# Fitting a helical minibinder to the loops of THEM4

Loops pose an awkward chemical problem for a binder, because oily side chains that favor burial lie beside charges and backbone groups that need either water or a polar partner. This site on the acyl-coenzyme A thioesterase THEM4 from Chloroflexota presented such a mixture to an 86-residue minibinder. All structures and binding effects described here came from a structure prediction model, not from experiments.

Target sequence: MSQSELERTYFQDGLHGSHCYGCGAWNDKGLRIKSFWDGDESVCIYQPEPYHAAMPPDVMNGGTIAAIIDCHGQCSAIANAYRTEGREVGDGDKIWYATASLTVNYRKPTRIDGPVTARARLAEKTDQKTLFAIDFFSHDGMLTCDATVLSLRVPDEWTDPTGLFQHL

Starting binder: MDPRSRELVRRIREAIASLKQIAAEAGSLPMSPDDTYRRAYEYMEEAKELAAELLKRDPEALYGLRDEIIEAKAVLDALWQWVKSQ

Here is the predicted structure of the unmutated complex.
């Protein structure tokens, strides 16, 4: 592994306790995507398995693509909020966002025979909302999908429904 | 303190003790740093669930555990820093 690959910090490693199908590090049956910063863009590189196929076995299932894009965009909103506060993901008080809207445009078939890449750019941010624009590439660098993920910051009660530390 | 509240206090303290033991033995256990942290995190979640029940039943008893719970949180946060350093 290159030195830069050894130094990558993946957002999902700090999103403790997540069982999300797409991004939950603690879901052994999920996709368990990993996302990292590349400058102002966030990147997820994912190796599909043969069982992620559409009706043609050499083309990636559109719902699986949507799950990767959804979670990469939502995790990018979380990671962006941590970075804005000067904190690494998972340090200190938990920040969380939930997906409010996902739009995926399937432009070309995505070949399943190599790693796919989701590359996200921050498009808009307000106090309540964060919008990422996402380009999705097959292993040969072909742009096969474009998308947007709108995420909403959730109240602390979503991340800690006991409210314990607020009472203390 | 009624018997149910006393039982909740005991179980909260046991979960905290387990968390602290895992953190004290981090690096010496036959488990990865990630698995070490996950196990400690699960004990904290157990303690929080029990504390939520105790809050409803006997808020004064929960307040008596305040310093122990705050310390457990700090131990868990430090354990995460240790995981990142591995």
């Amino acid at each position: 592994m290159s030195q830069s690959e050894l130094e990558r910090t993946y957002f999902q490693d700090g999103l403790h306790g997540s069982h999300c199908y797409g991004c939950g590090a603690w879901n052994d049956k999920g996709l368990r995507i990993k996302s990292f910063w590349d400058g102002d863009e966030s990147v997820c590189i994912y190796q599909p398995e043969p069982y992620h196929a559409a009706m043609p076995p050499d083309v990636m299932n559109g719902g699986t693509i949507a799950a990767i894009i959804d979670c990469h965009g939502q995790c990018s909103a979380i990671a962006n909020a941590y970075r804005t506060e000067g904190r690494e993901v998972g340090d200190g008080d938990k920040i969380w966002y939930a997906t409010a809207s996902l739009t995926v445009n399937y432009r070309k078939p995505t070949r399943i025979d190599g790693p796919v890449t989701a590359r996200a750019r921050l498009a808009e941010k307000t106090d309540q909302k964060t919008l990422f624009a996402i380009d999705f590439f097959s292993h040969d660098g072909m742009l096969t999908c474009d998308a947007t993920v709108l995420s909403l910051r959730v109240p602390d009660e979503w991340t800690d429904p006991t409210g314990l530390f607020q009472h203390l | 303190m009624d018997p149910r509240s006393r039982e909740l206090v005991r179980r909260i303290r046991e979960a905290i003790a387990s968390l602290k033991q895992i953190a004290a033995e981090a690096g010496s256990l036959p488990m990865s740093p990630d698995d070490t942290y996950r196990r400690a995190y699960e004990y904290m979640e157990e303690a929080k669930e029990l504390a939520a029940e105790l809050l409803k039943r006997d808020p004064e008893a929960l307040y008596g555990l305040r310093d122990e719970i705050i310390e457990a949180k700090a131990v868990l946060d430090a354990l995460w820093q240790w995981v990142k350093s591995q």

Binder helices 2 and 3 initially met three target regions. Binder Y37, R38 and Y41 covered a patch around target H16 and W26. Binder K48, A51, A52, L55, L62, R66, I69 and K73 lined the target's C-terminal loop, from D160 to L168. Binder W80, Q81 and K84 reached an acidic loop containing target E88 and D91.

Each candidate was made from the best design so far and compared with it. Substitutions always refer to the binder.

## The C-terminal loop and the aromatic patch

The first candidate, A52I/D77N, was a better predicted binder. On helix 2, alanine had touched target T162, whereas isoleucine rested against P161, which binder L55 now reached too. A larger hydrocarbon plausibly suited the nonpolar proline ring. Position 77 on helix 3 made no consistent contact before or after, but removing its charge near an acidic target may also have helped. Both substitutions were carried forward.

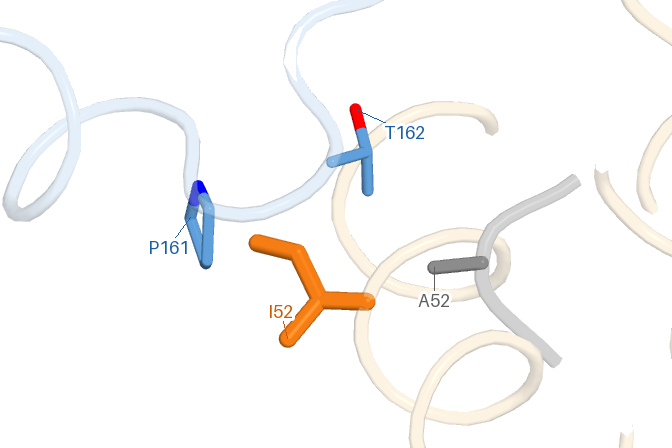
A52I beside target P161 and T162, with the old side chain gray, the new one orange and target residues blue. The close-ups each come from a single predicted structure, whose polar contacts are dashed; the description keeps to bonds found in a majority of the models.

With Y41F/K73M, predicted affinity was far lower. Binder Y41 had lain against target H16, G17 and W26 and hydrogen-bonded to the H16 backbone, while binder K73 touched target F165 and L168. Phenylalanine lacks tyrosine's hydroxyl, so losing that bond was one possible cause. However, the candidate could not be placed reliably, and the two effects could not be separated.

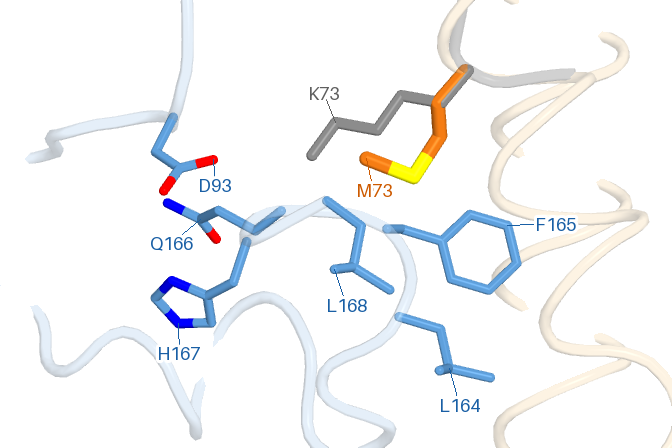
K73M overlaid on the earlier pose, near target F165, H167 and L168.

The calculation strongly disfavored R38E/L62F. Binder R38 had contacted target W26 and hydrogen-bonded to its backbone, and binder L62 had fitted against target T162 and L164. No dependable binding arrangement emerged. Either the charge reversal on helix 2 or the bulky ring on helix 3 could have been responsible.

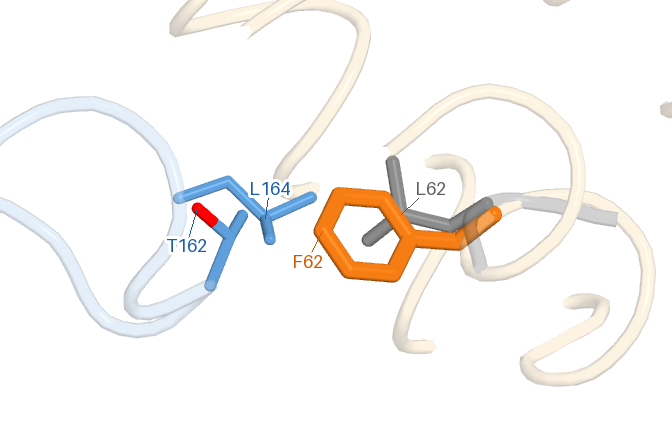
L62F superimposed on the earlier pose, beside target T162 and L164.

K48L/I52L was expected to reduce affinity. Binder K48 had touched target D160 and F165 and hydrogen-bonded to the T159 backbone, which a leucine side chain cannot do. The binder shifted, bringing L48 onto target P161 and L52 onto target L164. New contacts formed elsewhere, but binder M44, A47 and A51 all left target F165, apparently a poor exchange.

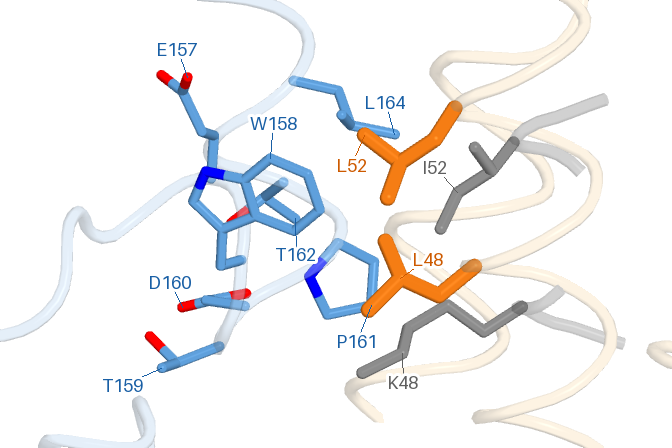
K48L/I52L with target residues including T159, D160, P161 and L164.

R38Y/M44Q/Q81I gave a much poorer predicted binder, with no trustworthy placement. It replaced the arginine bonded to target W26, put a polar amide where methionine had covered target F165, and removed a glutamine that only grazed target D91. The first two changes seemed the likelier causes, though neither was isolated.

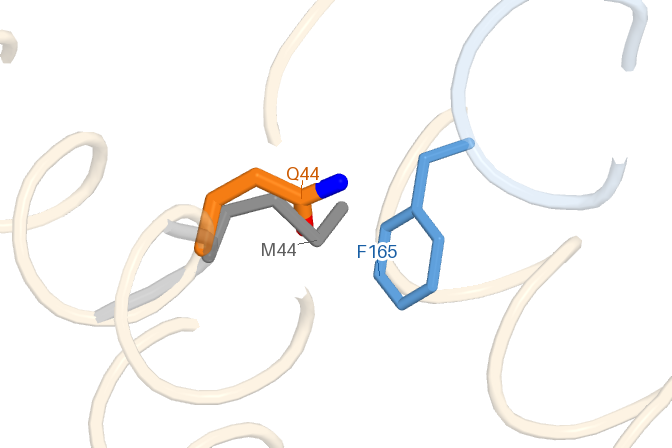
M44Q laid over the earlier pose, next to target F165.

## Backbone and side chains along the target's tail

K73D was expected to enhance affinity. Lysine on helix 3 had leaned against target F165 and L168, while aspartate contacted H167 and hydrogen-bonded to the backbone of Q166 and H167. A short carboxylate can accept hydrogen bonds from backbone NH groups, which probably helped secure the loop. Binder Y37 also gained a hydrogen bond to target H167, and binder Y41 and K48 reached target L168. This candidate became the best design so far.

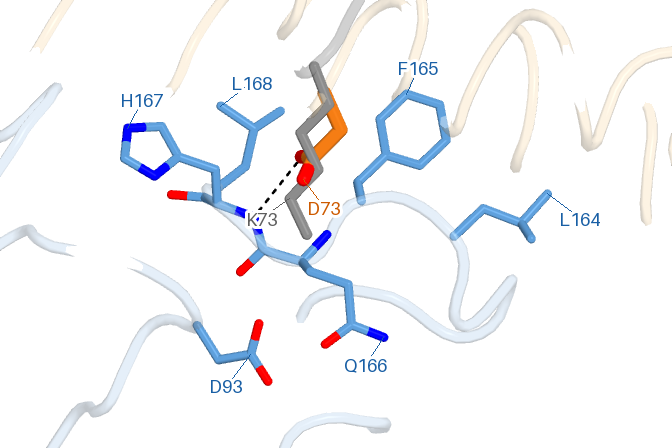
K73D with target residues including F165, Q166, H167 and L168.

By the score, E42K/K48H/D73P was far inferior. Binder E42 had merely brushed target W26, but K48 and D73 had both hydrogen-bonded to the target's backbone. Proline cannot reproduce the aspartate's bonds and tends to disrupt helices, making it a reasonable suspect. Without a reliable complex, that remained an inference.

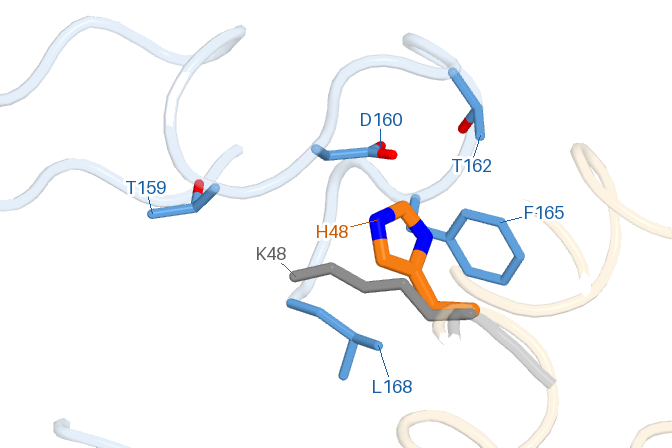
K48H overlaid on the earlier pose, among target T159, D160, F165 and L168.

Predicted affinity was much lower for A47V/L55E. On helix 2, valine lost alanine's contact with target F165, and glutamate kept leucine's contact with T162 but not P161. Binder D73 also lost its bond to target Q166, and binder N77 left target H167. A branched side chain may have fitted poorly beside the phenyl ring, or a charge may have been unsuitable beside proline.

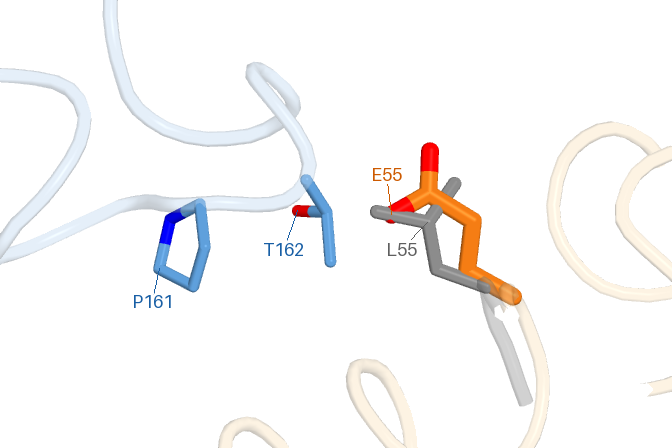
L55E beside target P161 and T162.

The next candidate, R38H/I52L/L55E, was heavily disfavored by the calculation. It altered the binder's contact with target W26 along with both side chains covering target P161, and its position on the target was uncertain. This second setback involving L55E suggested a preference for hydrocarbon there, although other substitutions accompanied it each time.

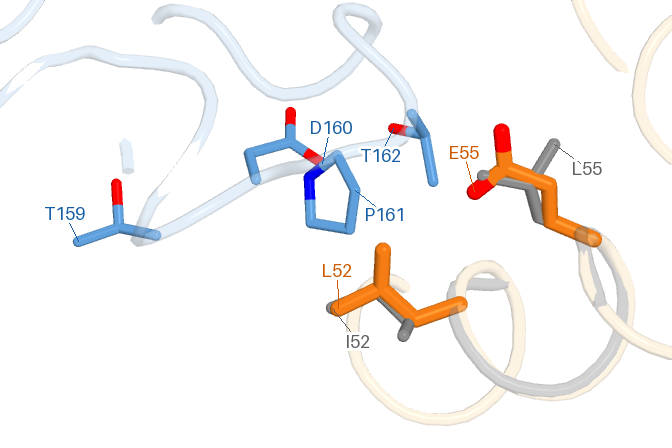
I52L/L55E superimposed on the earlier pose, along target T159 to T162.

## The aromatic patch and the acidic loop

R38N/Y41L was expected to reduce affinity sharply. Both original helix 2 residues had contacted target W26, and the tyrosine also spanned target H16, G17 and L168. Asparagine lacks arginine's reach and charge, while leucine offers neither a ring nor a hydroxyl for the H16 backbone. These losses might explain why no convincing complex was found.

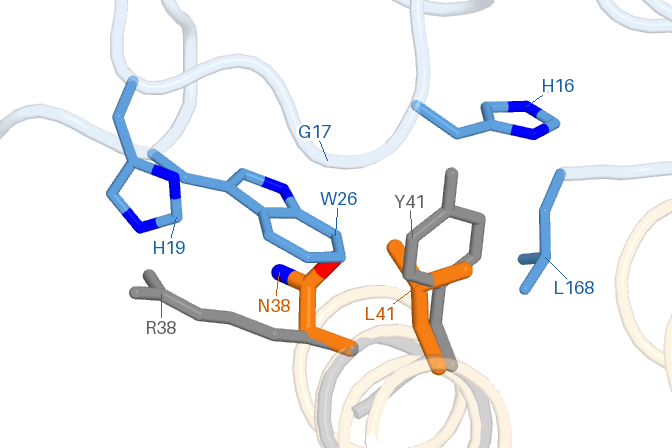
R38N/Y41L laid over the earlier pose, near target H16, G17, W26 and L168.

K48E/I69G/W80F was a poorer predicted binder. Glutamate hydrogen-bonded to target T162 in place of T159, but brought negative charge close to D160. Glycine left little of isoleucine's contact with target L164 and F165. Phenylalanine still touched target G14 and H16 and reached G90, but lost tryptophan's bond to D91 and its contacts with D13 and H167. Repulsion, reduced burial and the missing bond could each have contributed.

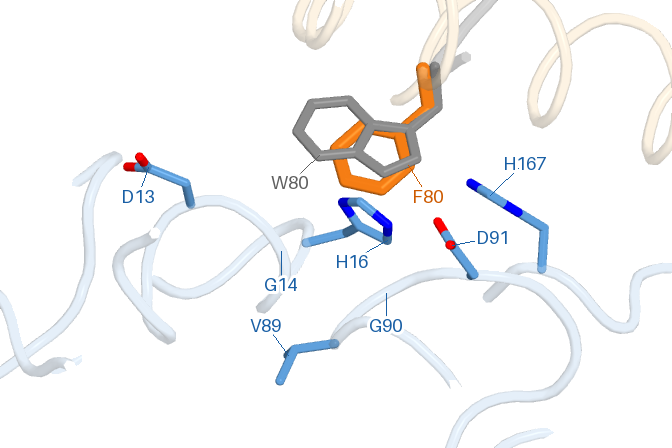
W80F with target residues including G14, H16, G90 and D91.

The calculation favored I22L/D34S/R38K. Positions 22 on helix 1 and 34 on helix 2 had no persistent target contact before or after, and lysine lay against target W26 as arginine had. Elsewhere, binder N77 gained a hydrogen bond to the target G92 backbone, while binder D73 touched target Q166 but also approached the like-charged D93. The contacts did not reveal which substitution helped. All three were carried forward.

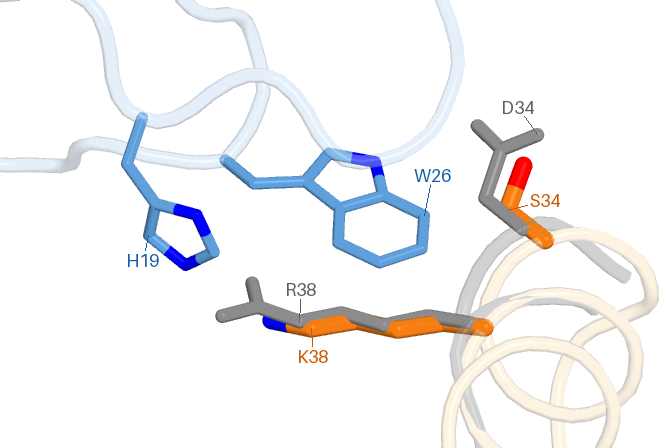
R38K and D34S with target H19 and W26.

## In and around the binding faces of helices 2 and 3

I70L left predicted affinity about the same. Leucine on helix 3 reached target L164, which isoleucine had not consistently done, and binder W80 gained contact with target H167. Meanwhile, binder R66 left target L164 and binder D73 lost its packing against target Q166. Gains and losses may have cancelled, and the substitution was not kept.

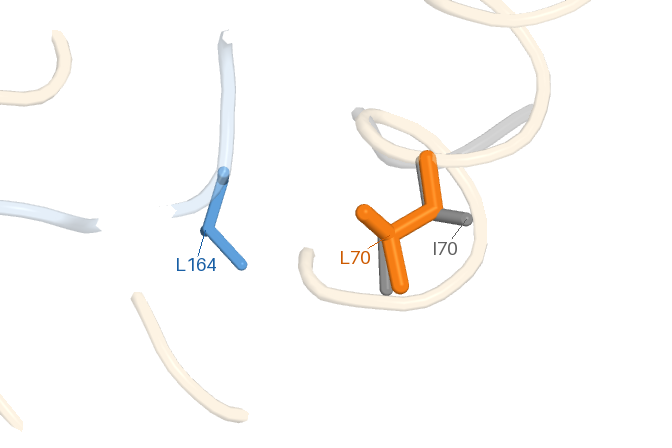
I70L beside target L164.

M44L/K48R/L55G was far inferior by the score and yielded no reliable placement. The original helix 2 residues had together covered target D160, P161, T162, F165 and L168. Glycine removes a side chain and loosens helices, while even the two conservative exchanges alter shape. Any of these could have spoiled the fit along the loop.

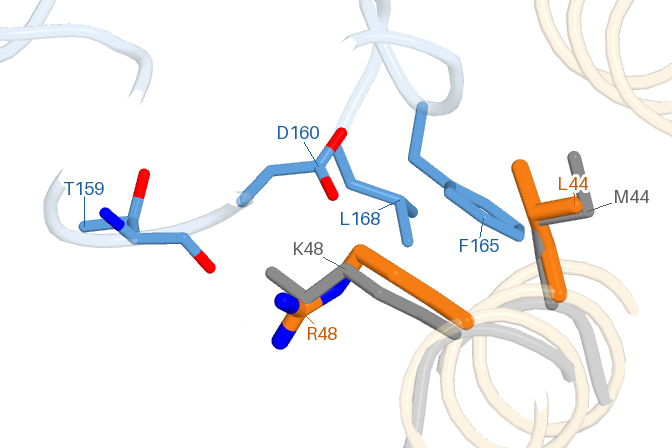
M44L/K48R overlaid on the earlier pose, near target T159, D160, F165 and L168.

The calculation was essentially indifferent to G64A. Neither residue at this helix 3 position made lasting contact with the target. Alanine generally suits a helix better than glycine, but no benefit to predicted binding appeared, and glycine stayed.

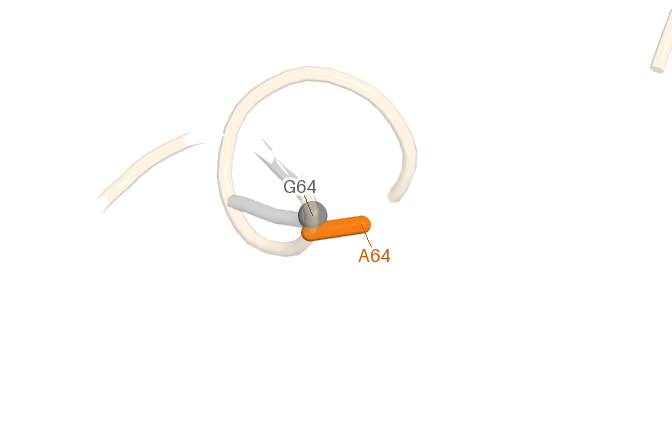
G64A, with no target residue close enough to draw.

With L50A, predicted affinity was roughly unchanged. This helix 2 position lacked a consistent target contact in either form. Binder D73 again lost its packing against target Q166, suggesting that this contact mattered little. The best design so far retained leucine.

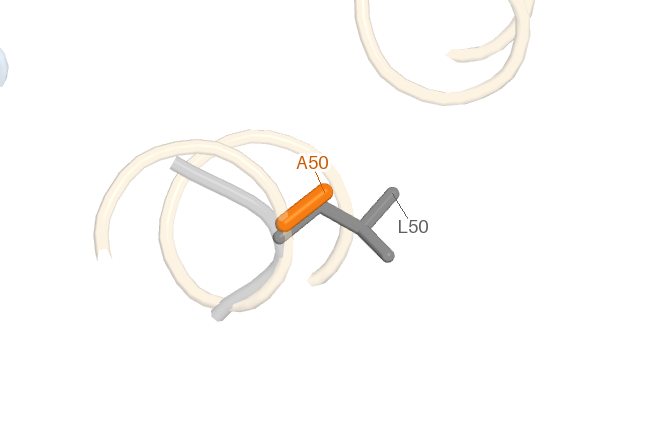
L50A, with no target residue within drawing range.

K38L produced a far poorer predicted binder. Lysine had rested against target W26, whereas the leucine candidate could not be positioned with confidence. Because this substitution stood alone, it showed that the prediction was sensitive to position 38 itself. Lysine and arginine both offer a long chain ending in a positive charge, which may have suited the electron-rich tryptophan ring or the acidic target overall. Every other residue tried here lacked that combination.

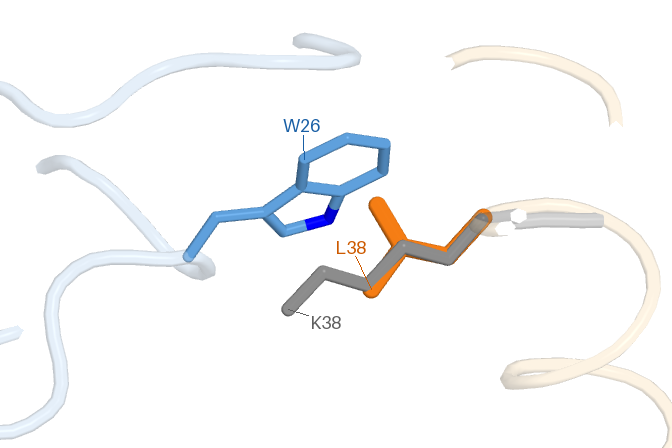
K38L superimposed on the earlier pose, beside target W26.

## What the target wanted from a binder

The best design overall carried I22L/D34S/R38K/A52I/K73D/D77N. It was a far better predicted binder than the starting design, and its interface was modelled with confidence.

Final binder: MDPRSRELVRRIREAIASLKQLAAEAGSLPMSPSDTYKRAYEYMEEAKELAIELLKRDPEALYGLRDEIIEADAVLNALWQWVKSQ

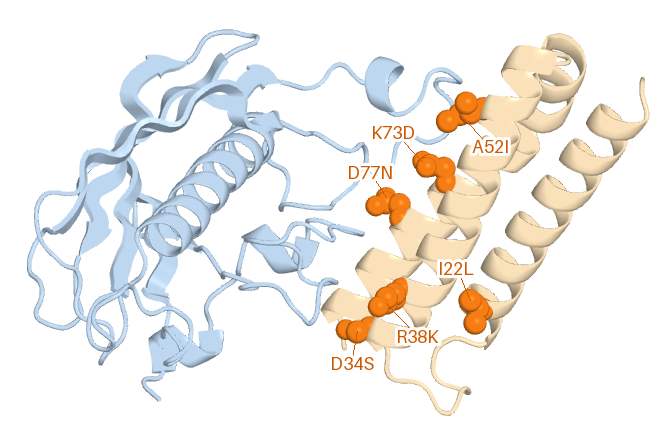
The whole final complex, with the target pale blue, the binder pale orange and side chains that differ from the start as orange spheres.

At the aromatic patch, the predictions favored a long, positive side chain at binder position 38 against target W26. Binder Y37 and Y41 supplied both rings and hydrogen bonds to target H16.

Along the C-terminal loop, they favored aspartate at binder position 73, bonded to the backbone of target Q166 and H167. The surrounding cover was mostly nonpolar: binder I52 and L55 lay on target P161, binder L62 and I69 on target L164, and binder M44 and the small A47 and A51 on target F165. Binder K48 contributed a positive charge and a long chain beside target D160, F165 and L168.

At the acidic loop, the favored design offered polar partners. Binder W80 and Q81 hydrogen-bonded to target D91, binder N77 bonded to the target G92 backbone, and binder K84 formed salt bridges with target E88 and D91.

Among things to avoid in the binder, the predictions pointed most clearly to leucine at 38. They also disfavored candidates that replaced Y41, M44, K48 or L55, enlarged A47 or L62, shrank W80, or put glycine or proline at contacting helix positions. Those warnings were less certain, because each came from substitutions made in combination.